# Nanobody variants against Moraxella ClpS

Target, the ATP-dependent Clp protease adapter protein ClpS from Moraxella: MSQHESDIDSQSDVVTKPEQAPEQAEVPLFHVVMHNDNFTTMDFVVFVLVEVFAHGMDKAVSLMMDIHRTGQAIVATLPKEIGEMKIAIVQEYAEEAEFPLLVTLERA

Starting nanobody (VHH): EVQLVESGGGVVQPGRSLRLSCAASGFNENFNAMHWVRQAPGKGLEWIGNIIWGGYTEYNPSLKSLVTISRDDSTNTLYLQMNSLRAEDTAIYYCARVFHLMGGGSPELYWGKGTLVTVSS

Structure prediction before any mutation:
């Protein structure tokens, strides 16, 4: 993998695009949806939200509570391939911890 | 199975410092919060503080200046550093885990057996 590919790395440097900048229009975006269950601990969900999705602690706690209260929450909105990669990472953590945490991808 | 074993207690002179350890075993402790609690003779339980993954801590405001909680994730060991000890810090010190499940219900609670600290001249 070249580092650019650029990869995302290159595209993320664009700072002064016009307000109608088409970054969102360049690739379809997907919601990464995390779902409630009866076995995963709240601490584990907060860990994943910070470690995998780079949320600050306060946001991660807020999202965790949203999942607890309402049954699910959108935890990120990402291009498909990036969302799939993050879901796979979450699945590895959940499998290691023996939690049935479910994370899915939906077209935005 | 989760097990918690405290150590490092003993007799210590007033004004000295002491570090307690809590060895945790079972499934992955790195993802869950750990607490320190103490119970002085004839008294109720007093919460000292906690640590979660990433090193974030909270402390009982009355003890915040006297204690530091840390964790070594590579050995699953929780530490309590106590400074400027006084006779009133004489207590059994416990580490504990409280698991809050995403689905709700009663939290799961695990305690260690405790380690006695006696602050005495």
């Amino acid at each position: 993998m070249s580092q650019h590919e650029s990869d995302i790395d290159s595209q993320s440097d664009v700072v002064t695009k016009p307000e109608q900048a088409p970054e969102q229009a360049e690739v379809p975006l997907f919601h990464v949806v995390m779902h409630n269950d009866n076995f995963t601990t709240m601490d584990f969900v907060v860990f994943v939200l910070v470690e995998v999705f780079a949320h600050g602690m306060d946001k991660a706690v807020s999202l965790m509570m949203d999942i607890h209260r309402t049954g699910q929450a959108i935890v990120a909105t990402l291009p498909k391939e990036i969302g799939e990669m993050k879901i796979a990472i979450v699945q590895e953590y959940a499998e290691e911890a023996e939690f049935p945490l479910l994370v899915t991808l939906e077209r935005a | 199975e989760v097990q918690l074993v405290e150590s490092g207690g003993g007799v210590v002179q007033p004004g000295r410092s002491l570090r307690l350890s809590c060895a945790a075993s079972g499934f992955n402790e790195n993802f869950n919060a750990m607490h320190w609690v103490r119970q002085a003779p004839g008294k109720g339980l007093e919460w000292i503080g906690n640590i979660i993954w990433g090193g974030y801590t909270e402390y009982n405001p009355s003890l915040k200046s006297l204690v530091t909680i840390s964790r070594d994730d590579s050995t699953n060991t929780l530490y309590l550093q106590m400074n400027s000890l006084r006779a009133e810090d004489t207590a059994i010190y416990y580490c504990a885990r409280v698991f809050h499940l995403m689905g709700g219900g009663s939290p799961e609670l695990y305690w260690g057996k405790g380690t006695l600290v006696t602050v005495s001249s």

Numbering is sequential along each chain and follows no antibody scheme. The site spans a target loop, N36 to T41, and neighbouring helices. The binder's CDR3 runs along that loop through backbone hydrogen bonds, CDR2 lies against target F47, V50 and M57, and CDR1 meets a patch around target F44 and Y93.

All structures and outcomes here are computed predictions, judged at the interface, and none is measured. Each variant is made from and compared with the baseline, the best design so far.

## 1. W53V

W53V in CDR2 weakens predicted binding. The tryptophan covers target V46, F47, V50 and M57, while the valine variant cannot be placed reliably. Lost hydrophobic cover, with nothing to compensate, is a possible cause.

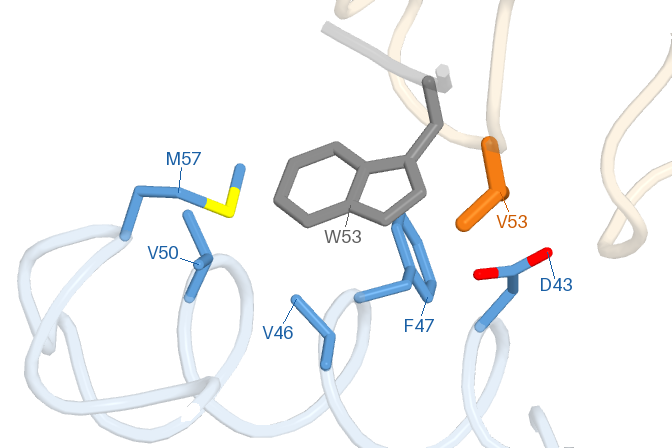
W53V beside target V46, F47, V50 and M57, with the old side chain gray, the new one orange and target residues blue. Only one of the repeated predictions is pictured each time, with dashes for its possible hydrogen bonds; the description keeps to bonds found in a majority of the models.

## 2. G103T

With G103T in CDR3, predicted binding is weaker. The glycine backbone hydrogen-bonds to the backbone of target D37, and the variant has no dependable pose. A branched side chain may restrict the shape this bond needs.

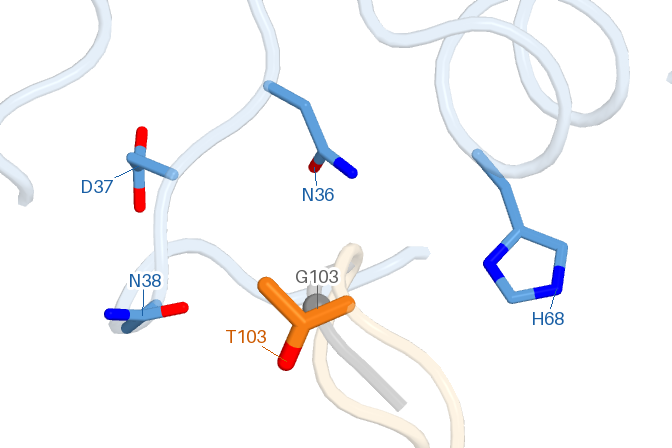
G103T near target N36, D37, N38 and H68.

## 3. M102H

M102H in CDR3 makes predicted binding far weaker. The methionine sits among target T40, M42, V45, M64, I67 and H68, with its backbone hydrogen-bonded to N36, T40 and H68. The variant's placement is uncertain, but a rigid, polar ring probably suits this largely hydrophobic pocket poorly.

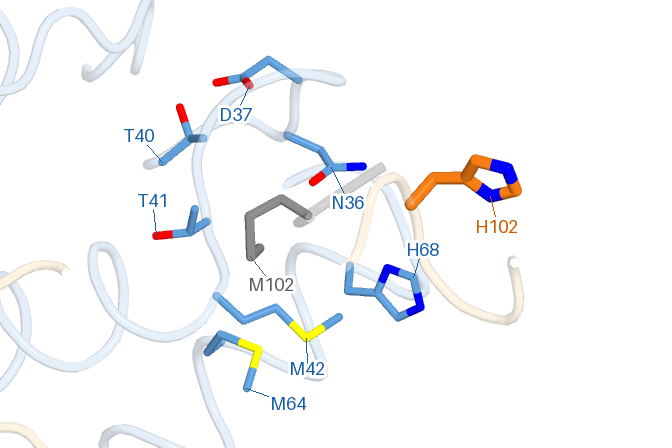
M102H laid onto the baseline pose, with target T40, M42, M64 and H68.

## 4. N32H

N32H in CDR1 leaves predicted binding about the same. The asparagine hydrogen-bonds to target T41, whereas the histidine rests against it, apparently an even trade. The baseline keeps N32.

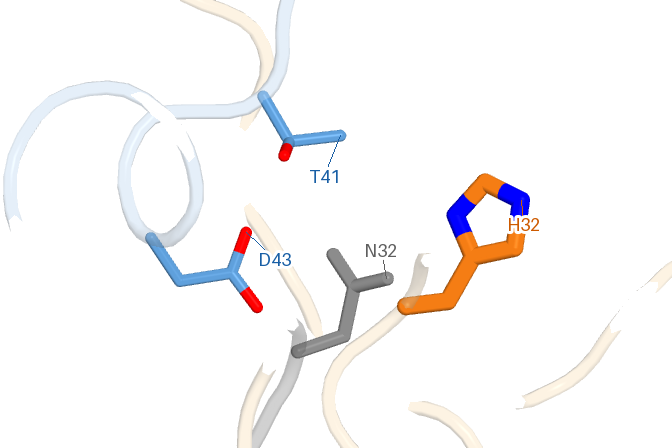
N32H beside target T41 and D43.

## 5. G103H

Predicted binding weakens with G103H. No trustworthy pose shows whether the backbone bond to target D37 survives. Since threonine and histidine differ in shape and both do worse, the position may need glycine's small size or flexibility.

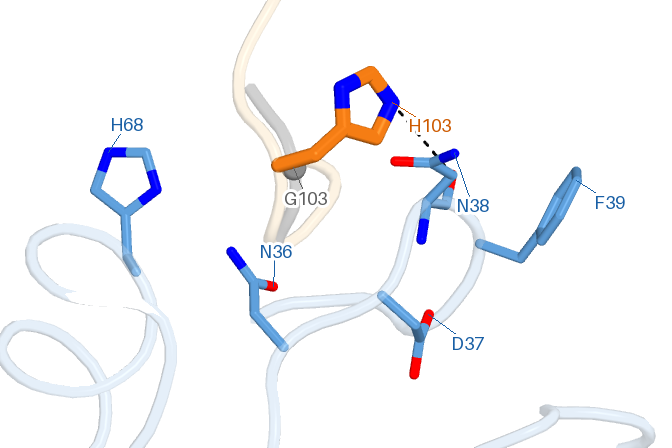
G103H near target N36, D37, N38, F39 and H68.

## 6. L101G

L101G in CDR3 gives weaker predicted binding. The leucine leans on target T41, and the variant's position is unclear. Glycine removes that side chain and may also loosen the loop between the binder's hydrogen-bonded H100 and M102.

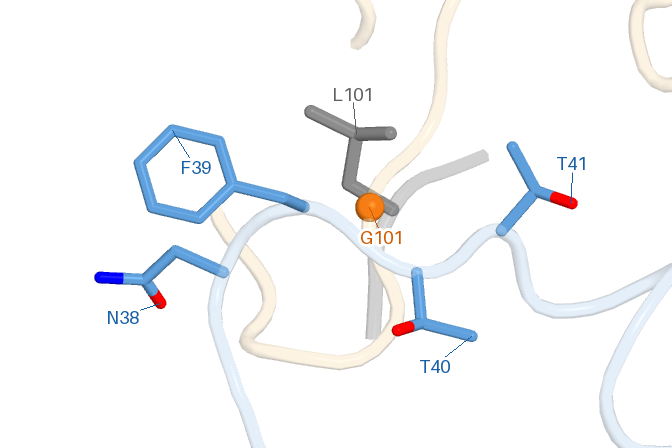
L101G alongside target N38, F39, T40 and T41.

## 7. N32D

After N32D, predicted binding is essentially unchanged. The hydrogen bond to target T41 gives way to glancing contact with T41 and D43. Together with N32H, this suggests that the bond contributes little. The starting design remains the baseline.

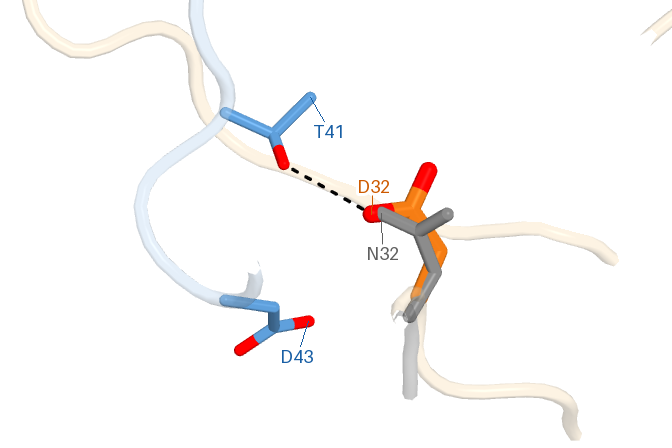
N32D beside target T41 and D43.

## 8. N30R

N30R in CDR1 makes predicted binding far stronger. The asparagine has no lasting contact with the target, but the longer, positively charged arginine forms a salt bridge with target E96. Binder F31 also gains contact with E96, and binder L101 with target F39.

The binder gives up the hydrogen bonds from N32 to target T41 and from the A33 backbone to target D43, along with the contact of Y56 with target M57. The charge pair and new packing seem to outweigh these losses. R30 joins the baseline.

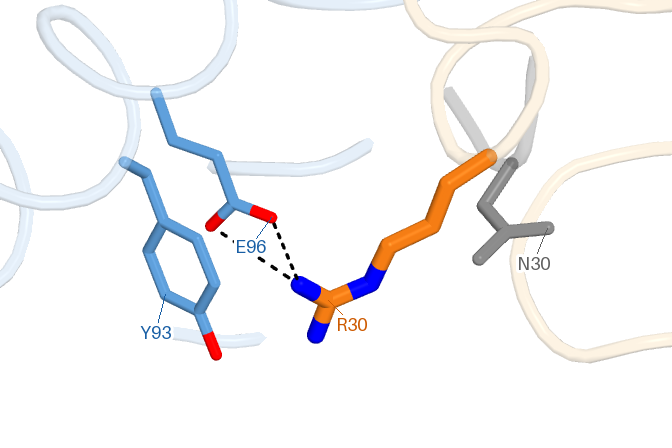
N30R with target Y93 and E96.

## 9. M102N

Predicted binding is much weaker with M102N. The methionine fills the pocket around target V45, M64 and I67, whereas the variant yields no reliable pose. Asparagine is probably too short and too polar for those surroundings.

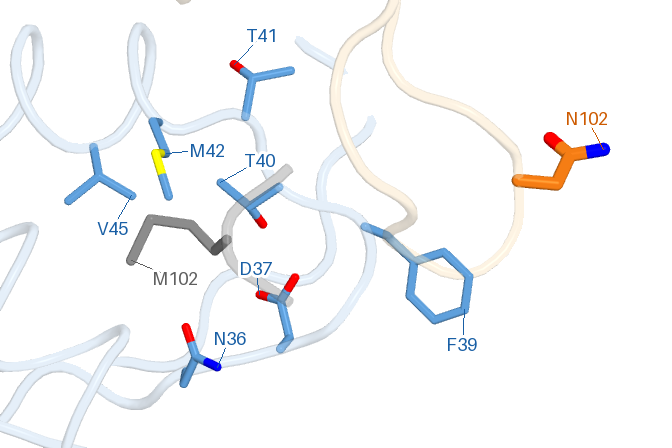
M102N laid onto the baseline pose, with target N36, T40, M42 and V45.

## 10. W53V

W53V, now in the presence of R30, weakens predicted binding. Valine keeps target F47 but loses V46, V50 and M57, and binder L101 leaves target F39. The binder recovers the A33 bond to target D43 and the Y56 contact with target M57, apparently too little to offset the lost packing.

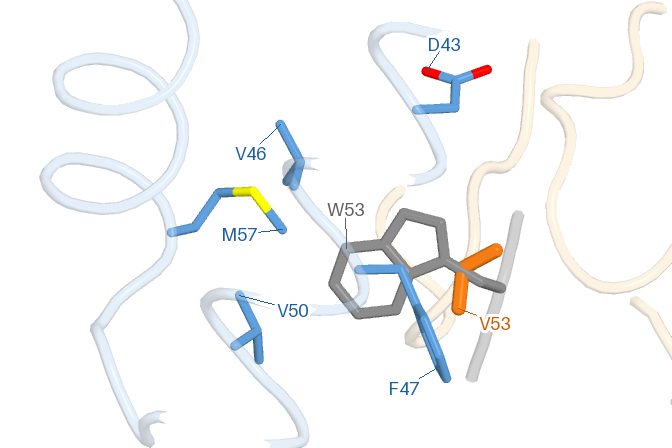
W53V near target D43, V46, F47, V50 and M57.

## 11. L101P

L101P leads to far weaker predicted binding. Proline touches target N38 in place of F39. In CDR1, R30 loses its salt bridge and F31 parts from target Y93 and E96. New contacts, including a backbone hydrogen bond from F31 to target T41, do not make up for this. Proline's constrained backbone may reshape CDR3 enough to shift the whole binder.

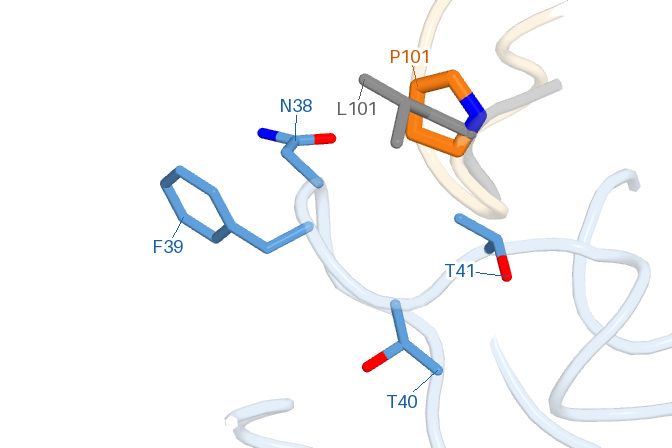
L101P alongside target N38, F39, T40 and T41.

## 12. M102V

With M102V, predicted binding is weaker. Valine retains the backbone bonds to target T40 and H68 and still meets V45, while the bond to target N36 passes to binder G103. It no longer reaches target M42, M64 or I67. Being nonpolar may explain why it costs less than histidine or asparagine, but it appears too short.

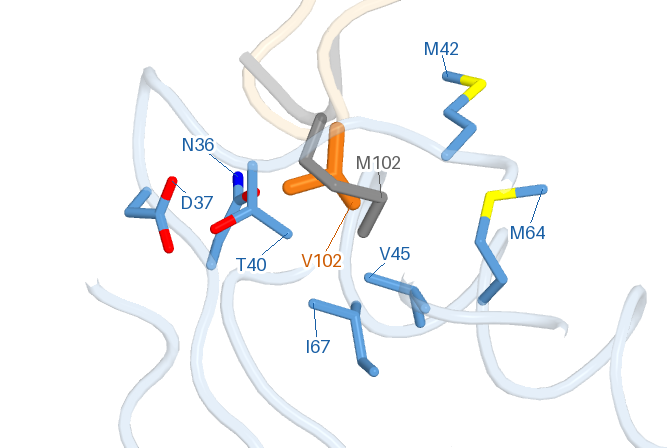
M102V among target T40, M42, V45, M64 and I67.

## 13. W53P

W53P strengthens predicted binding. Proline gives up target V46, V50 and M57 and sits against D43 and F47, while binder Y56 regains M57. Valine also shrinks this side chain and restores the Y56 contact, yet does worse, so neither change explains the gain alone. Proline's ring may fit closely against the helix or hold CDR2 in a favorable shape. The baseline now carries R30 and P53.

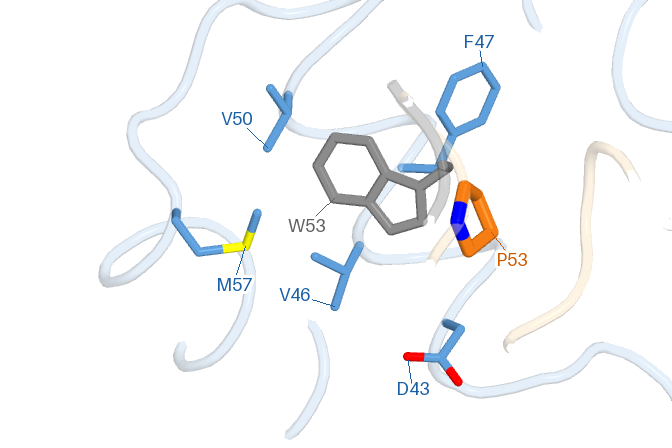
W53P near target D43, V46, F47, V50 and M57.

## 14. F99Y

F99Y in CDR3 makes no appreciable difference to predicted binding. Either ring lies against target T41, and the added hydroxyl finds no partner on the target. F99 stays.

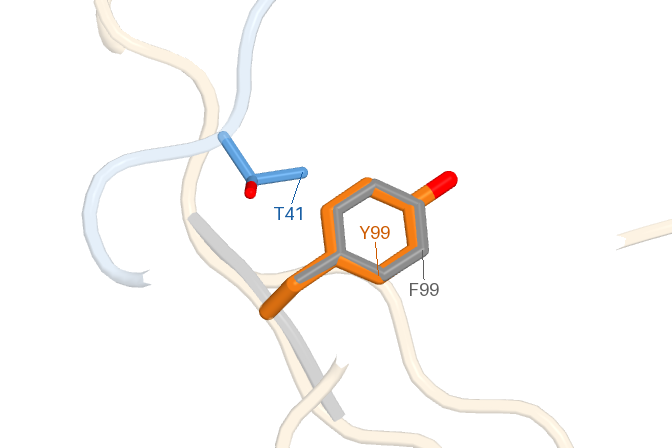
F99Y beside target T41.

## 15. Y56V

Predicted binding holds about level with Y56V in CDR2. The tyrosine touches target M57, whereas valine makes no consistent contact, which suggests that this interaction is dispensable. The baseline retains Y56.

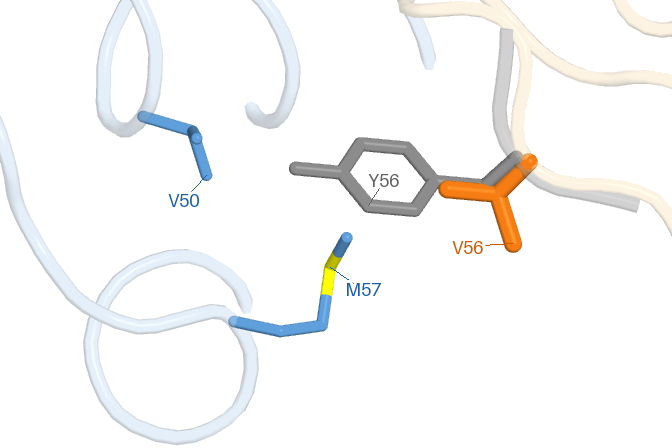
Y56V with target V50 and M57.

## 16. F31S

F31S in CDR1 weakens predicted binding greatly. The phenylalanine nestles among target F44, F47, Y93, E96 and A97, of which serine reaches only A97. Binder P53 also loses target D43, and binder Y56 loses target M57. The ring likely both fills this aromatic patch and helps seat CDR2.

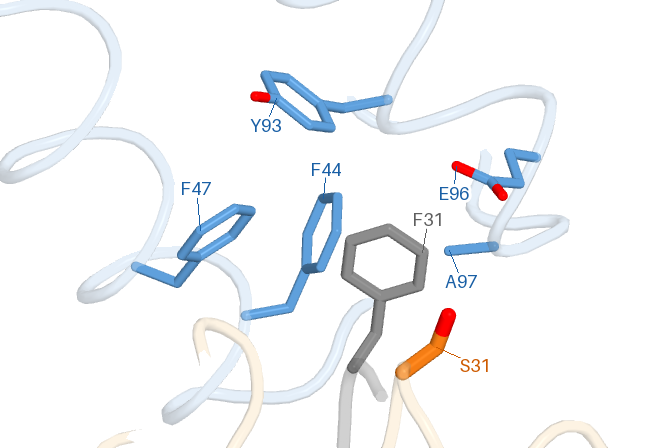
F31S among target F44, F47, Y93, E96 and A97.

## 17. P53Q

With P53Q, predicted binding is far weaker. Glutamine keeps target F47 and hydrogen-bonds to the backbone of target D43, and binder A33 regains its own bond to D43. Binder Y56 loses target M57, and binder L101 moves from target F39 to T41. The extra hydrogen bonds seem a poor substitute for a rigid, nonpolar ring.

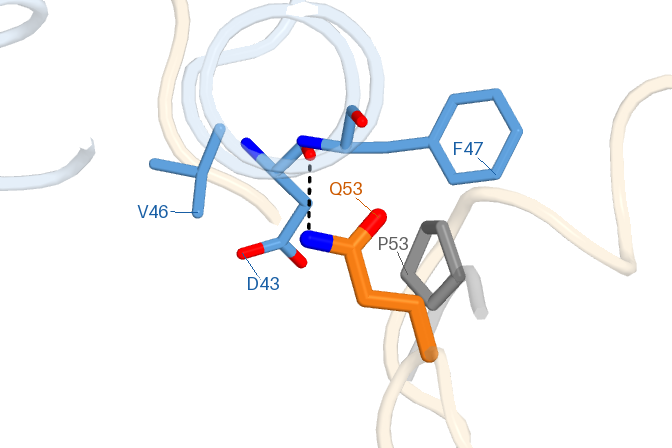
P53Q beside target D43, V46 and F47.

## 18. M102L

M102L leaves predicted binding much as it is. Leucine loses packing with target M42 and H68 but, unlike valine, reaches M64 and I67. The backbone bonds to target T40 and H68 persist, and binder G103 takes over the bond to target N36, which leucine now touches. A nonpolar side chain with enough reach appears sufficient. The baseline keeps M102.

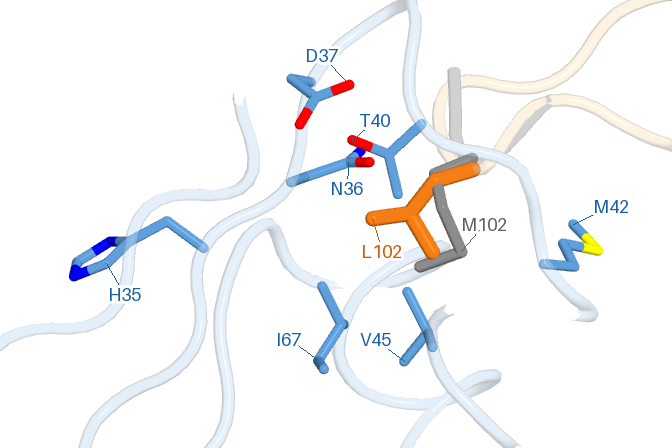
M102L among target N36, T40, M42, V45 and I67.

## 19. F99L

Predicted binding is stronger with F99L. Leucine rests on target T41 as phenylalanine does, and binder M102 now touches T41 too. The smaller side chain may let CDR3 settle closer, though the contacts explain little of the gain. L99 is carried forward.

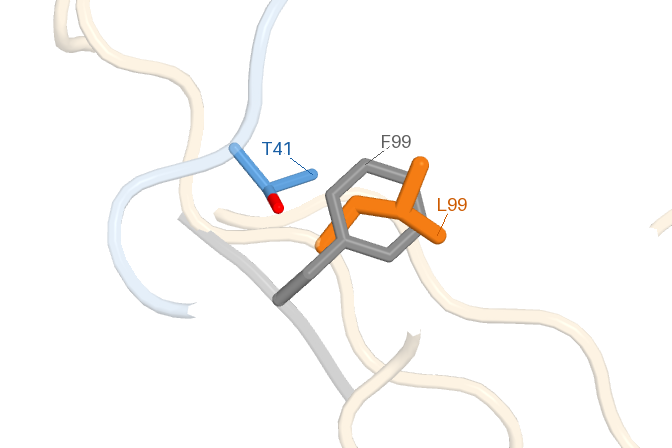
F99L beside target T41.

## The best design

The top-ranked design combines N30R, W53P and F99L, and its predicted binding is far stronger than that of the start. Its interface is modelled with confidence and includes a hydrogen bond from binder N28 to the backbone of target E96.

Final sequence: EVQLVESGGGVVQPGRSLRLSCAASGFNERFNAMHWVRQAPGKGLEWIGNIIPGGYTEYNPSLKSLVTISRDDSTNTLYLQMNSLRAEDTAIYYCARVLHLMGGGSPELYWGKGTLVTVSS

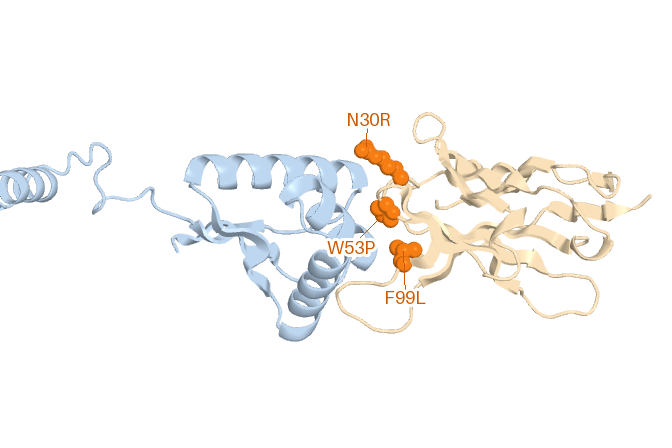
The final complex, with the target pale blue, the binder pale orange and the side chains that differ from the start as orange spheres.

## What this target wants from a binder

The predictions favor a CDR3 whose backbone pairs with target D37, T40 and M42 while position 102 reaches into the hydrophobic pocket by target M64 and I67. Methionine or leucine serves there, valine does less well, and histidine and asparagine are very costly. Around this anchor, the binder does best with leucine at 99, leucine rather than glycine or proline at 101, and glycine at 103.

In CDR1, they favor phenylalanine at 31, against target F44, F47 and Y93, and arginine at 30, paired with target E96. In CDR2, proline at 53 suits target D43 and F47 best, ahead of tryptophan. Serine at 31 and valine or glutamine at 53 are best avoided, while binder positions 32 and 56 tolerate the edits tried.